Redesigning a minibinder against archaeal NusA

The target was a probable transcription termination protein, NusA, from an Altiarchaeales archaeon, and the sequence used may represent one domain of it.

Target sequence: MSRIKISADDLQLIKLFEKTTGARVKDCVHGEGAIGFIVAEGDMGLAIGKNGSKIKKVKDAMKSNIIVVEYSDNESNFLKNIFHPVPVKKLDLTMQDGKKSAKIQVAKKDRGKAIGEGGVKIKMARIIAERHHNIAEIILQTV

The binder was a 67-residue miniprotein that met the target with two helices.

Starting design: GSDFLDGFSEEERELFRNGMYDMLNIILSNDDDEETEARAEEYAKIYEKYYERYQRYRRRRAERRRR

The two are predicted to dock like this:
């Protein structure tokens, strides 16, 4: 059983995001150096807006860097969504002793973007994947 | 394809999705090289078309779920 618990402070951030964009937000996650918003499947266009006007308002209202991820019930699609626009060349999900592990292959040229400045993206990816799909480990490889 | 994107080829769907994420990166990360900006412009050109279809899809889905 996996119930996502959202603090009162995080609910206020979600409401601000939803009011600003019109997008439904499923979760708000704090990582080292960024706030991650998990947007309901299909709502990314609302979150961004034409020419990015909606997400820019969210950015201007926040003090932290923002990462926005589209939710998916499918583990593989969710992992790919986290790393967009970096193409995932191969994705292997395995189960060992009840723990899920994801092996994600990207091109060498894309490794830096997949990790993010200061590791912000890969650190956030790990928090979000564990929280929403119980993926205990993400192993990033280059090809 | 899906009801949401009926009438769009897989290429059009991928262009919309990639351009959407390129726009996101431009705004949030100031990553604006020529290739990224070109894809973001394609997203902006077709945004209204996808937005209207998306809104119809959301209305129909919400109506079914209220049951």
């Amino acid at each position: 059983m996996s119930r996502i618990k959202i603090s009162a402070d995080d609910l206020q951030l979600i409401k601000l995001f939803e009011k600003t964009t019109g997008a439904r937000v499923k979760d708000c996650v704090h990582g080292e150096g960024a706030i991650g918003f998990i947007v309901a499947e299909g709502d990314m266009g609302l979150a961004i807006g034409k020419n990015g006007s909606k997400i820019k308002k969210v950015k201007d209202a926040m003090k932290s860097n923002i990462i926005v991820v589209e939710y998916s019930d499918n583990e593989s699609n969710f992992l790919k969504n986290i790393f967009h626009p970096v193409p995932v060349k191969k994705l292997d999900l395995t189960m060992q002793d009840g723990k899920k592990s994801a092996k994600i292959q990207v091109a060498k040229k894309d490794r830096g973007k997949a990790i993010g400045e200061g590791g912000v993206k890969i650190k956030m990816a790990r928090i979000i994947a564990e929280r929403h799909h119980n993926i205990a480990e993400i192993i990033l490889q280059t090809v | 394809g899906s009801d949401f994107l009926d009438g769009f080829s897989e290429e059009e769907r991928e262009l919309f999705r990639n351009g959407m994420y390129d726009m996101l990166n431009i705004i949030l990360s100031n990553d604006d090289d020529e290739e990224t900006e070109a894809r973001a412009e394609e997203y902006a050109k077709i945004y209204e078309k996808y937005y209207e279809r998306y809104q119809r899809y959301r209305r129909r889905r919400a109506e079914r779920r209220r049951r």

The site on the target combined a hydrophobic patch (M44, I48, I55, I66 and V68) with a glycine-rich stretch from G42 to G52. Around these lay H84, P85 and charged residues including R24, D43, K50 and E70. All structures and mutational effects were computed predictions, not measurements. Each trial mutated the best binder so far, called the reference, and was compared with it.

The first trial, F4V/D22N, outperformed the starting design in silico and became the reference. Neither loop residue at position 4 held a steady contact, whereas N22 in helix 1 rested against target P85, which the aspartate had only grazed. Binder Y21 also gained a hydrogen bond to target E70, although M23 and Y43 lost some packing. Neither mutation could be credited alone.

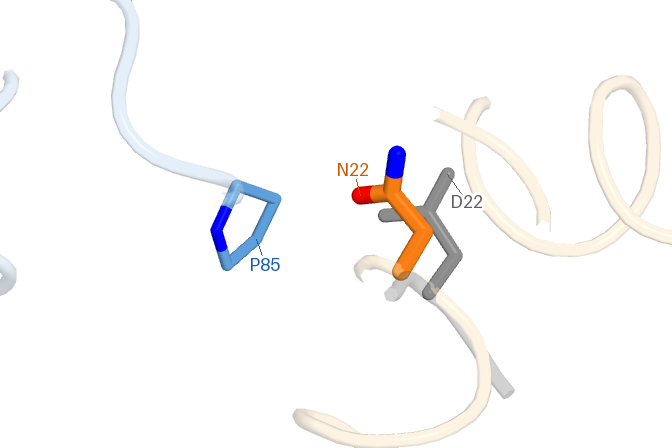
D22N beside target P85, with the old side chain in gray, the new one in orange and target residues in blue. The close-ups each come from a single predicted structure, whose polar contacts are dashed; the text counts only contacts that most of the models share.

M23L, in helix 1, was predicted to help and was carried forward. The methionine had leaned on target N51, while the leucine only brushed I48 and G52. These sparse contacts did not explain the gain.

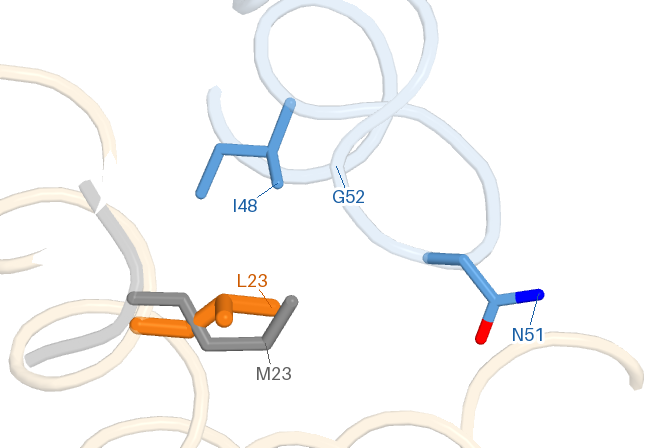
M23L with target I48, N51 and G52.

N22K made no appreciable difference, and asparagine stayed. Both side chains lay against target P85, suggesting that this contact could accommodate a longer, charged residue.

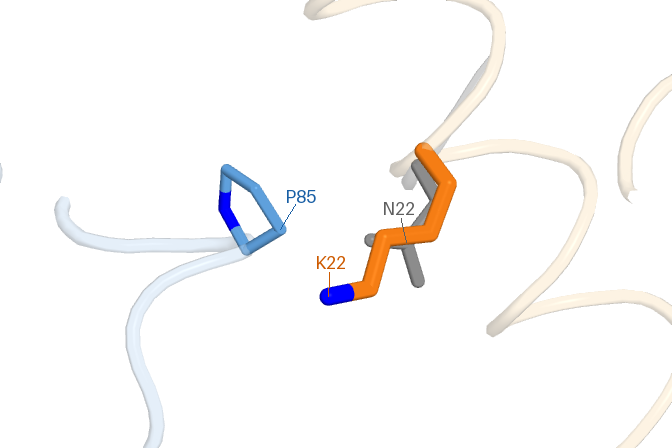
N22K beside target P85.

M20S/Y21G/N25A/R58Y underperformed severely in silico. In the reference, M20 had covered target M44 and I48, Y21 had engaged M44, H84 and E70, N25 had touched P85, and R58 had met L46. The variant could not be placed reliably on the target. Shrinking three side chains on helix 1 plausibly removed too much binding surface, though R58Y may have contributed.

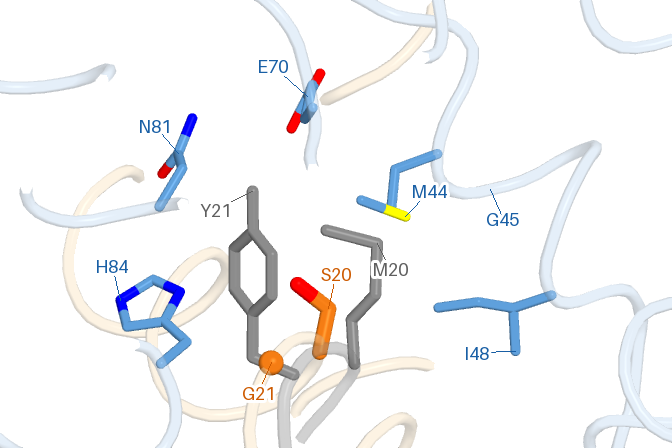
Y21G and M20S with target M44, I48, E70 and H84.

Y21L on its own was expected to hurt and was discarded. Leucine still reached target H84 but lost M44 and the hydrogen bond to E70. Tyrosine probably suited this spot because it offered both a broad ring and a hydroxyl to donate to the carboxylate.

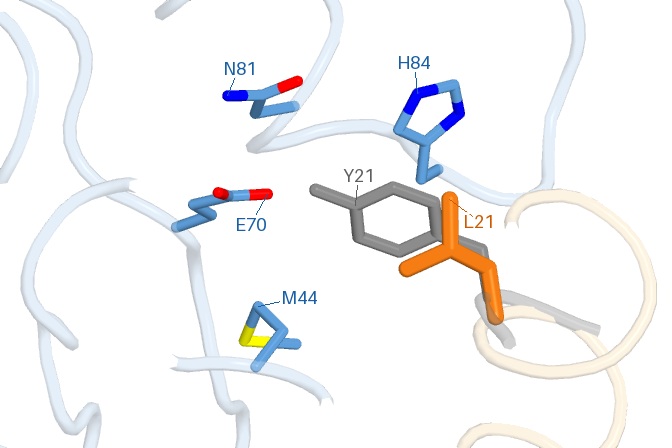
Y21L with target M44, E70 and H84.

S29Q/Y47N/E52Q/Y54R fell far below the reference in silico. Binder S29 had made a backbone hydrogen bond to target K59, and E52 had skimmed K50. On helix 2, Y47 had hydrogen-bonded to the backbone of target G45 and G49, and Y54 to that of G42, G45 and L46. No dependable binding mode emerged for the variant. Glycines leave backbone exposed for flat rings to lie against, so losing both tyrosines was a likely, though unisolated, cause.

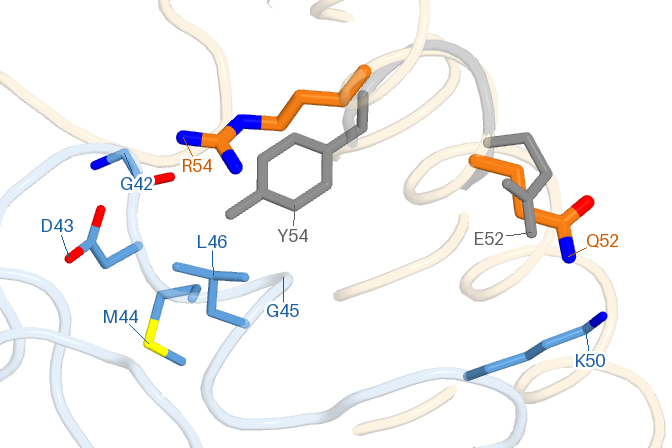
Y54R and E52Q, laid onto the earlier design's pose, with target G42, G45, L46 and K50.

I27W underperformed in silico and was dropped. The helix 1 isoleucine had nestled against target G52, I55 and K56, with a backbone hydrogen bond to K59. Tryptophan kept all of these and added I48 and N51. Broader contact therefore did not ensure a better design, perhaps because the bulky indole fitted this surface less comfortably.

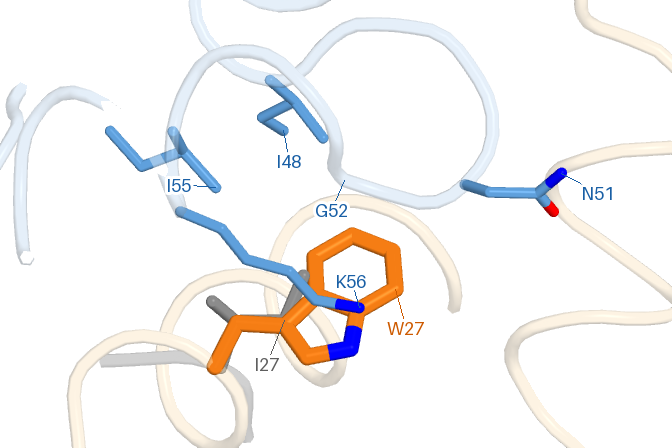
I27W with target I48, N51, G52, I55 and K56.

N30H/E48L/Y54F/R58A was also predicted to hurt. H30 settled against target N65, and L48 stayed on K50 and N51 but lost the hydrogen bond to the N51 backbone. F54 lay over target G45 and L46 without the tyrosine's backbone hydrogen bonds, and A58 no longer reached L46. The lost polar bonds may have outweighed the packing that remained.

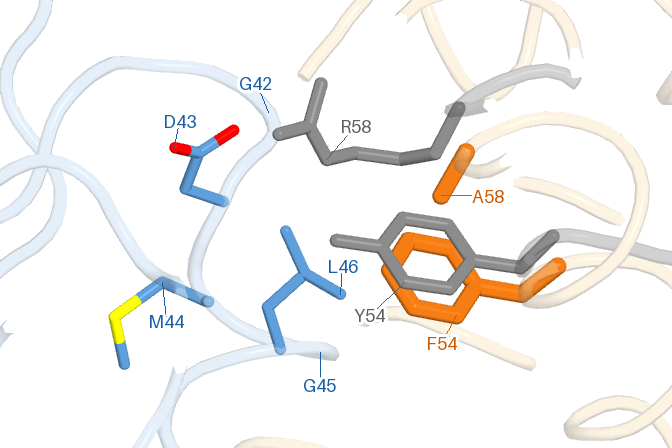
Y54F and R58A with target G42, D43, G45 and L46.

V4A/M20V/Y21F/L24M likewise underperformed in silico. A4 kept the valine's contact with target G42, and M24 added A47 to the leucine's partners. However, V20 fell short of target I48, and F21 touched E70 without a hydroxyl to bond with it. That loss echoed Y21L, although the four effects could not be separated.

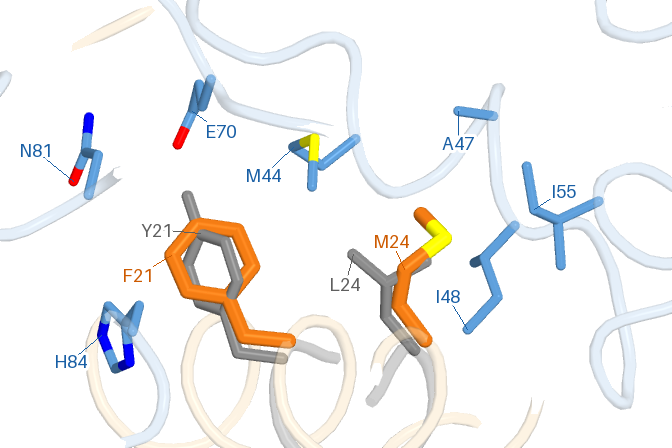
Y21F and L24M with target M44, A47, I48, I55 and E70.

Y47F outperformed the reference in silico and replaced it. The ring gave up its hydrogen bonds to the backbone of target G45 and G49 and lay against G45 and I48, while binder L24 gained contact with M44. A buried hydroxyl must shed its water, and here its bonds may not have repaid that cost.

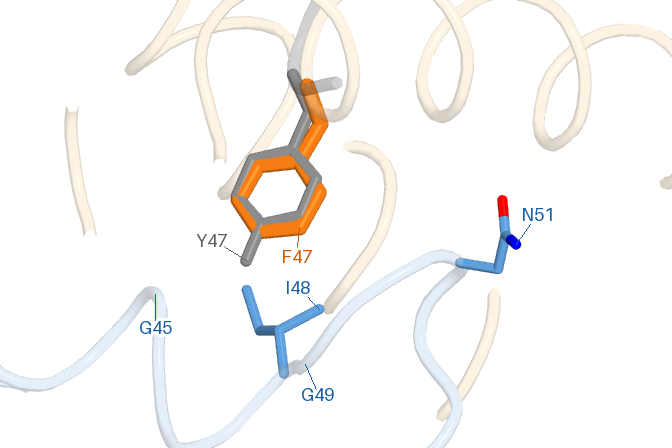
Y47F with target G45, I48 and G49.

N22L was expected to hurt and was not kept. Leucine met target P85 just as asparagine had, and binder L24 picked up V68, so the contacts offered no clear reason. Since lysine had been tolerated, this position may prefer a side chain with a polar tip.

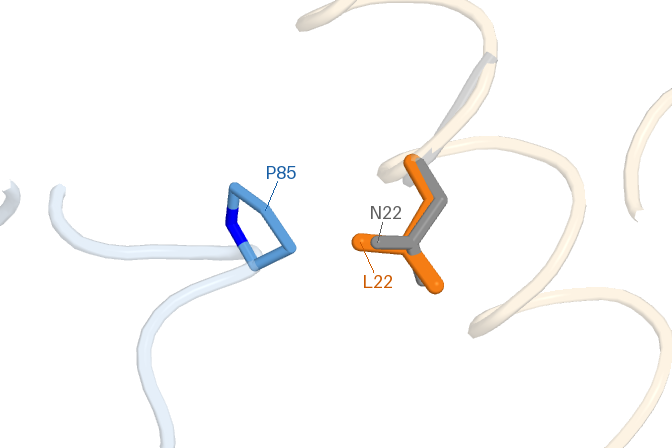
N22L beside target P85.

L24V left the prediction essentially unchanged, and leucine was retained. The shorter valine touched only target I48, where leucine had also reached M44 and I55. This helix 1 position thus seemed more forgiving than its place on the hydrophobic patch implied.

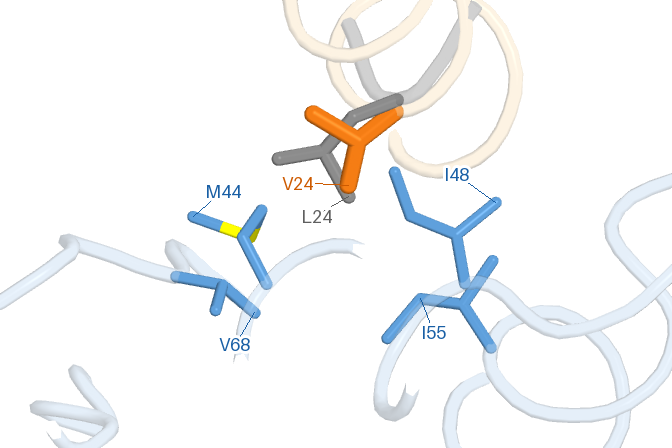
L24V with target M44, I48, I55 and V68.

E48D/A62E, both in helix 2, was predicted to help and became the reference. D48 preserved the contact with target K50 and the hydrogen bond to the N51 backbone, though it packed less against N51. E62 formed a salt bridge with target R24, where alanine had made no lasting contact. An acid plausibly suited this arginine-rich end of the binder, but neither mutation was tested alone.

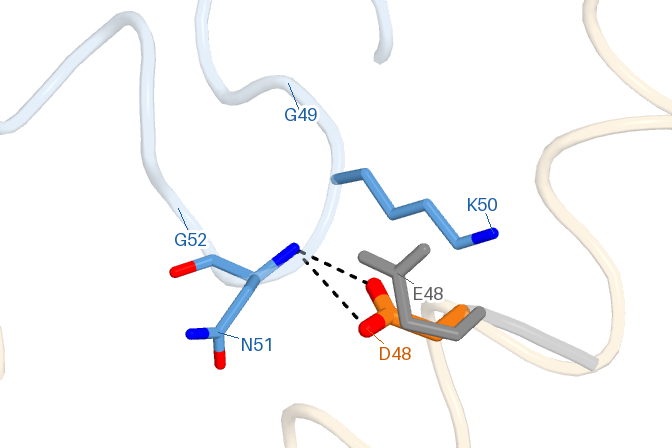
E48D with target G49, K50, N51 and G52.

R17Y/Y21F/I27W/Q55V underperformed by a wide margin in silico. Y17 and V55 lost faint contacts with target E70 and L46, respectively. F21 lost target M44 and the E70 hydrogen bond, and W27 no longer met G52. The result was consistent with the earlier setbacks at positions 21 and 27.

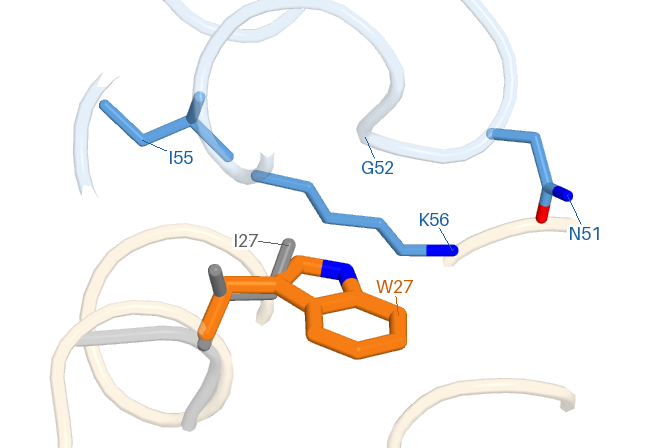
I27W with target N51, G52, I55 and K56.

R17L/Y51F/E52D/Y57N outperformed the reference in silico and was adopted. L17 and N57 had no persistent target contacts, and F51 covered target G49 and K50 as the tyrosine had. D52 formed a salt bridge with K50, which the glutamate had hardly reached. Binder R61 also paired with target D43, albeit near the like-charged R24, while Y21 lost M44. The new ion pairs offered a possible explanation, with no single mutation isolated.

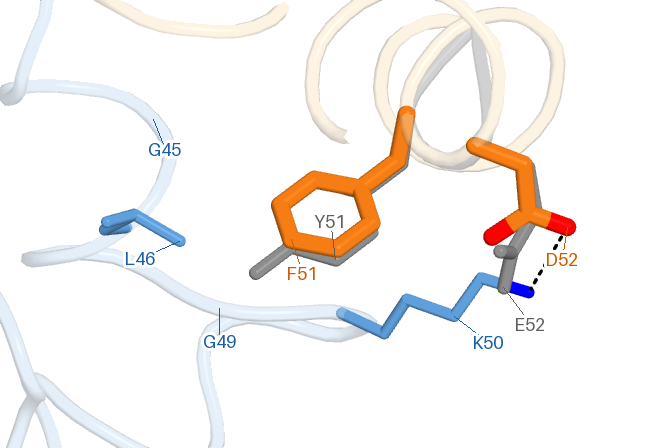
Y51F and E52D with target G45, L46, G49 and K50.

I27A/F51K was expected to hurt greatly and was rejected. Alanine kept only target K56, losing G52, I55 and the bond to K59. K51 lost the ring's contacts with target G49 and K50, and may have been repelled by the latter. Contacts also shifted along helix 1, where Y21 regained target M44 but N25 left P85. Weakening both helices at once probably explained the size of the drop.

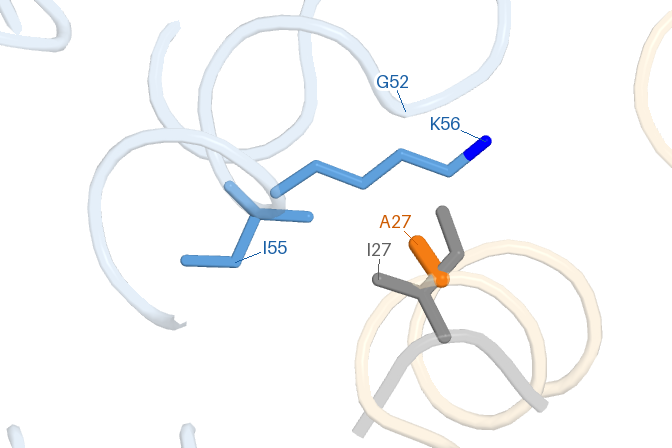
I27A with target G52, I55 and K56.

The best design overall was therefore the reference established by R17L/Y51F/E52D/Y57N, which also carried F4V, D22N, M23L, Y47F, E48D and A62E. It far outperformed the starting design in silico, and its interface was modelled with confidence.

Final design: GSDVLDGFSEEERELFLNGMYNLLNIILSNDDDEETEARAEEYAKIFDKYFDRYQRNRRRREERRRR

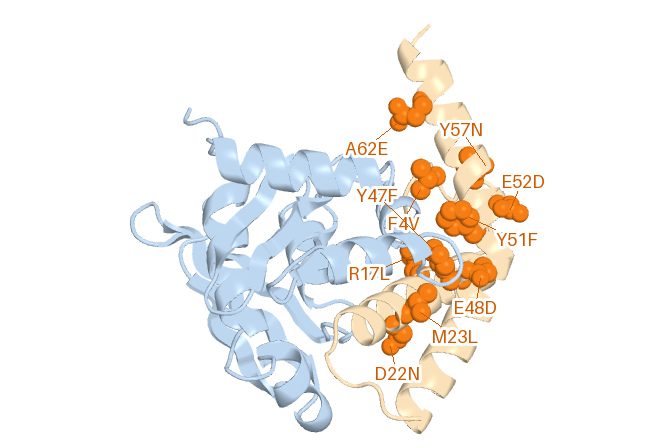
The final complex, with the target in pale blue, the binder in pale orange and side chains that differ from the start as orange spheres.

For this target, the predictions favored a first helix that covered the hydrophobic patch with aliphatic side chains at binder positions 20, 24, 27 and 28, with isoleucine at 27 and some latitude at 24. They also favored tyrosine at 21 to bond with target E70, and asparagine or lysine at 22 beside P85. On the second helix, the preferred design laid F47, F51 and Y54 along the target's glycine-rich stretch, with the Y54 hydroxyl bonded to its backbone. Binder D48 and D52 flanked target K50, E62 paired with R24, and R58 and R61 paired with D43, although support for these charges came only from combined mutations. The predictions argued against leucine at 21 or 22 and tryptophan at 27, and against combinations that shrank the hydrophobic side chains or replaced the aromatic rings with small or charged residues.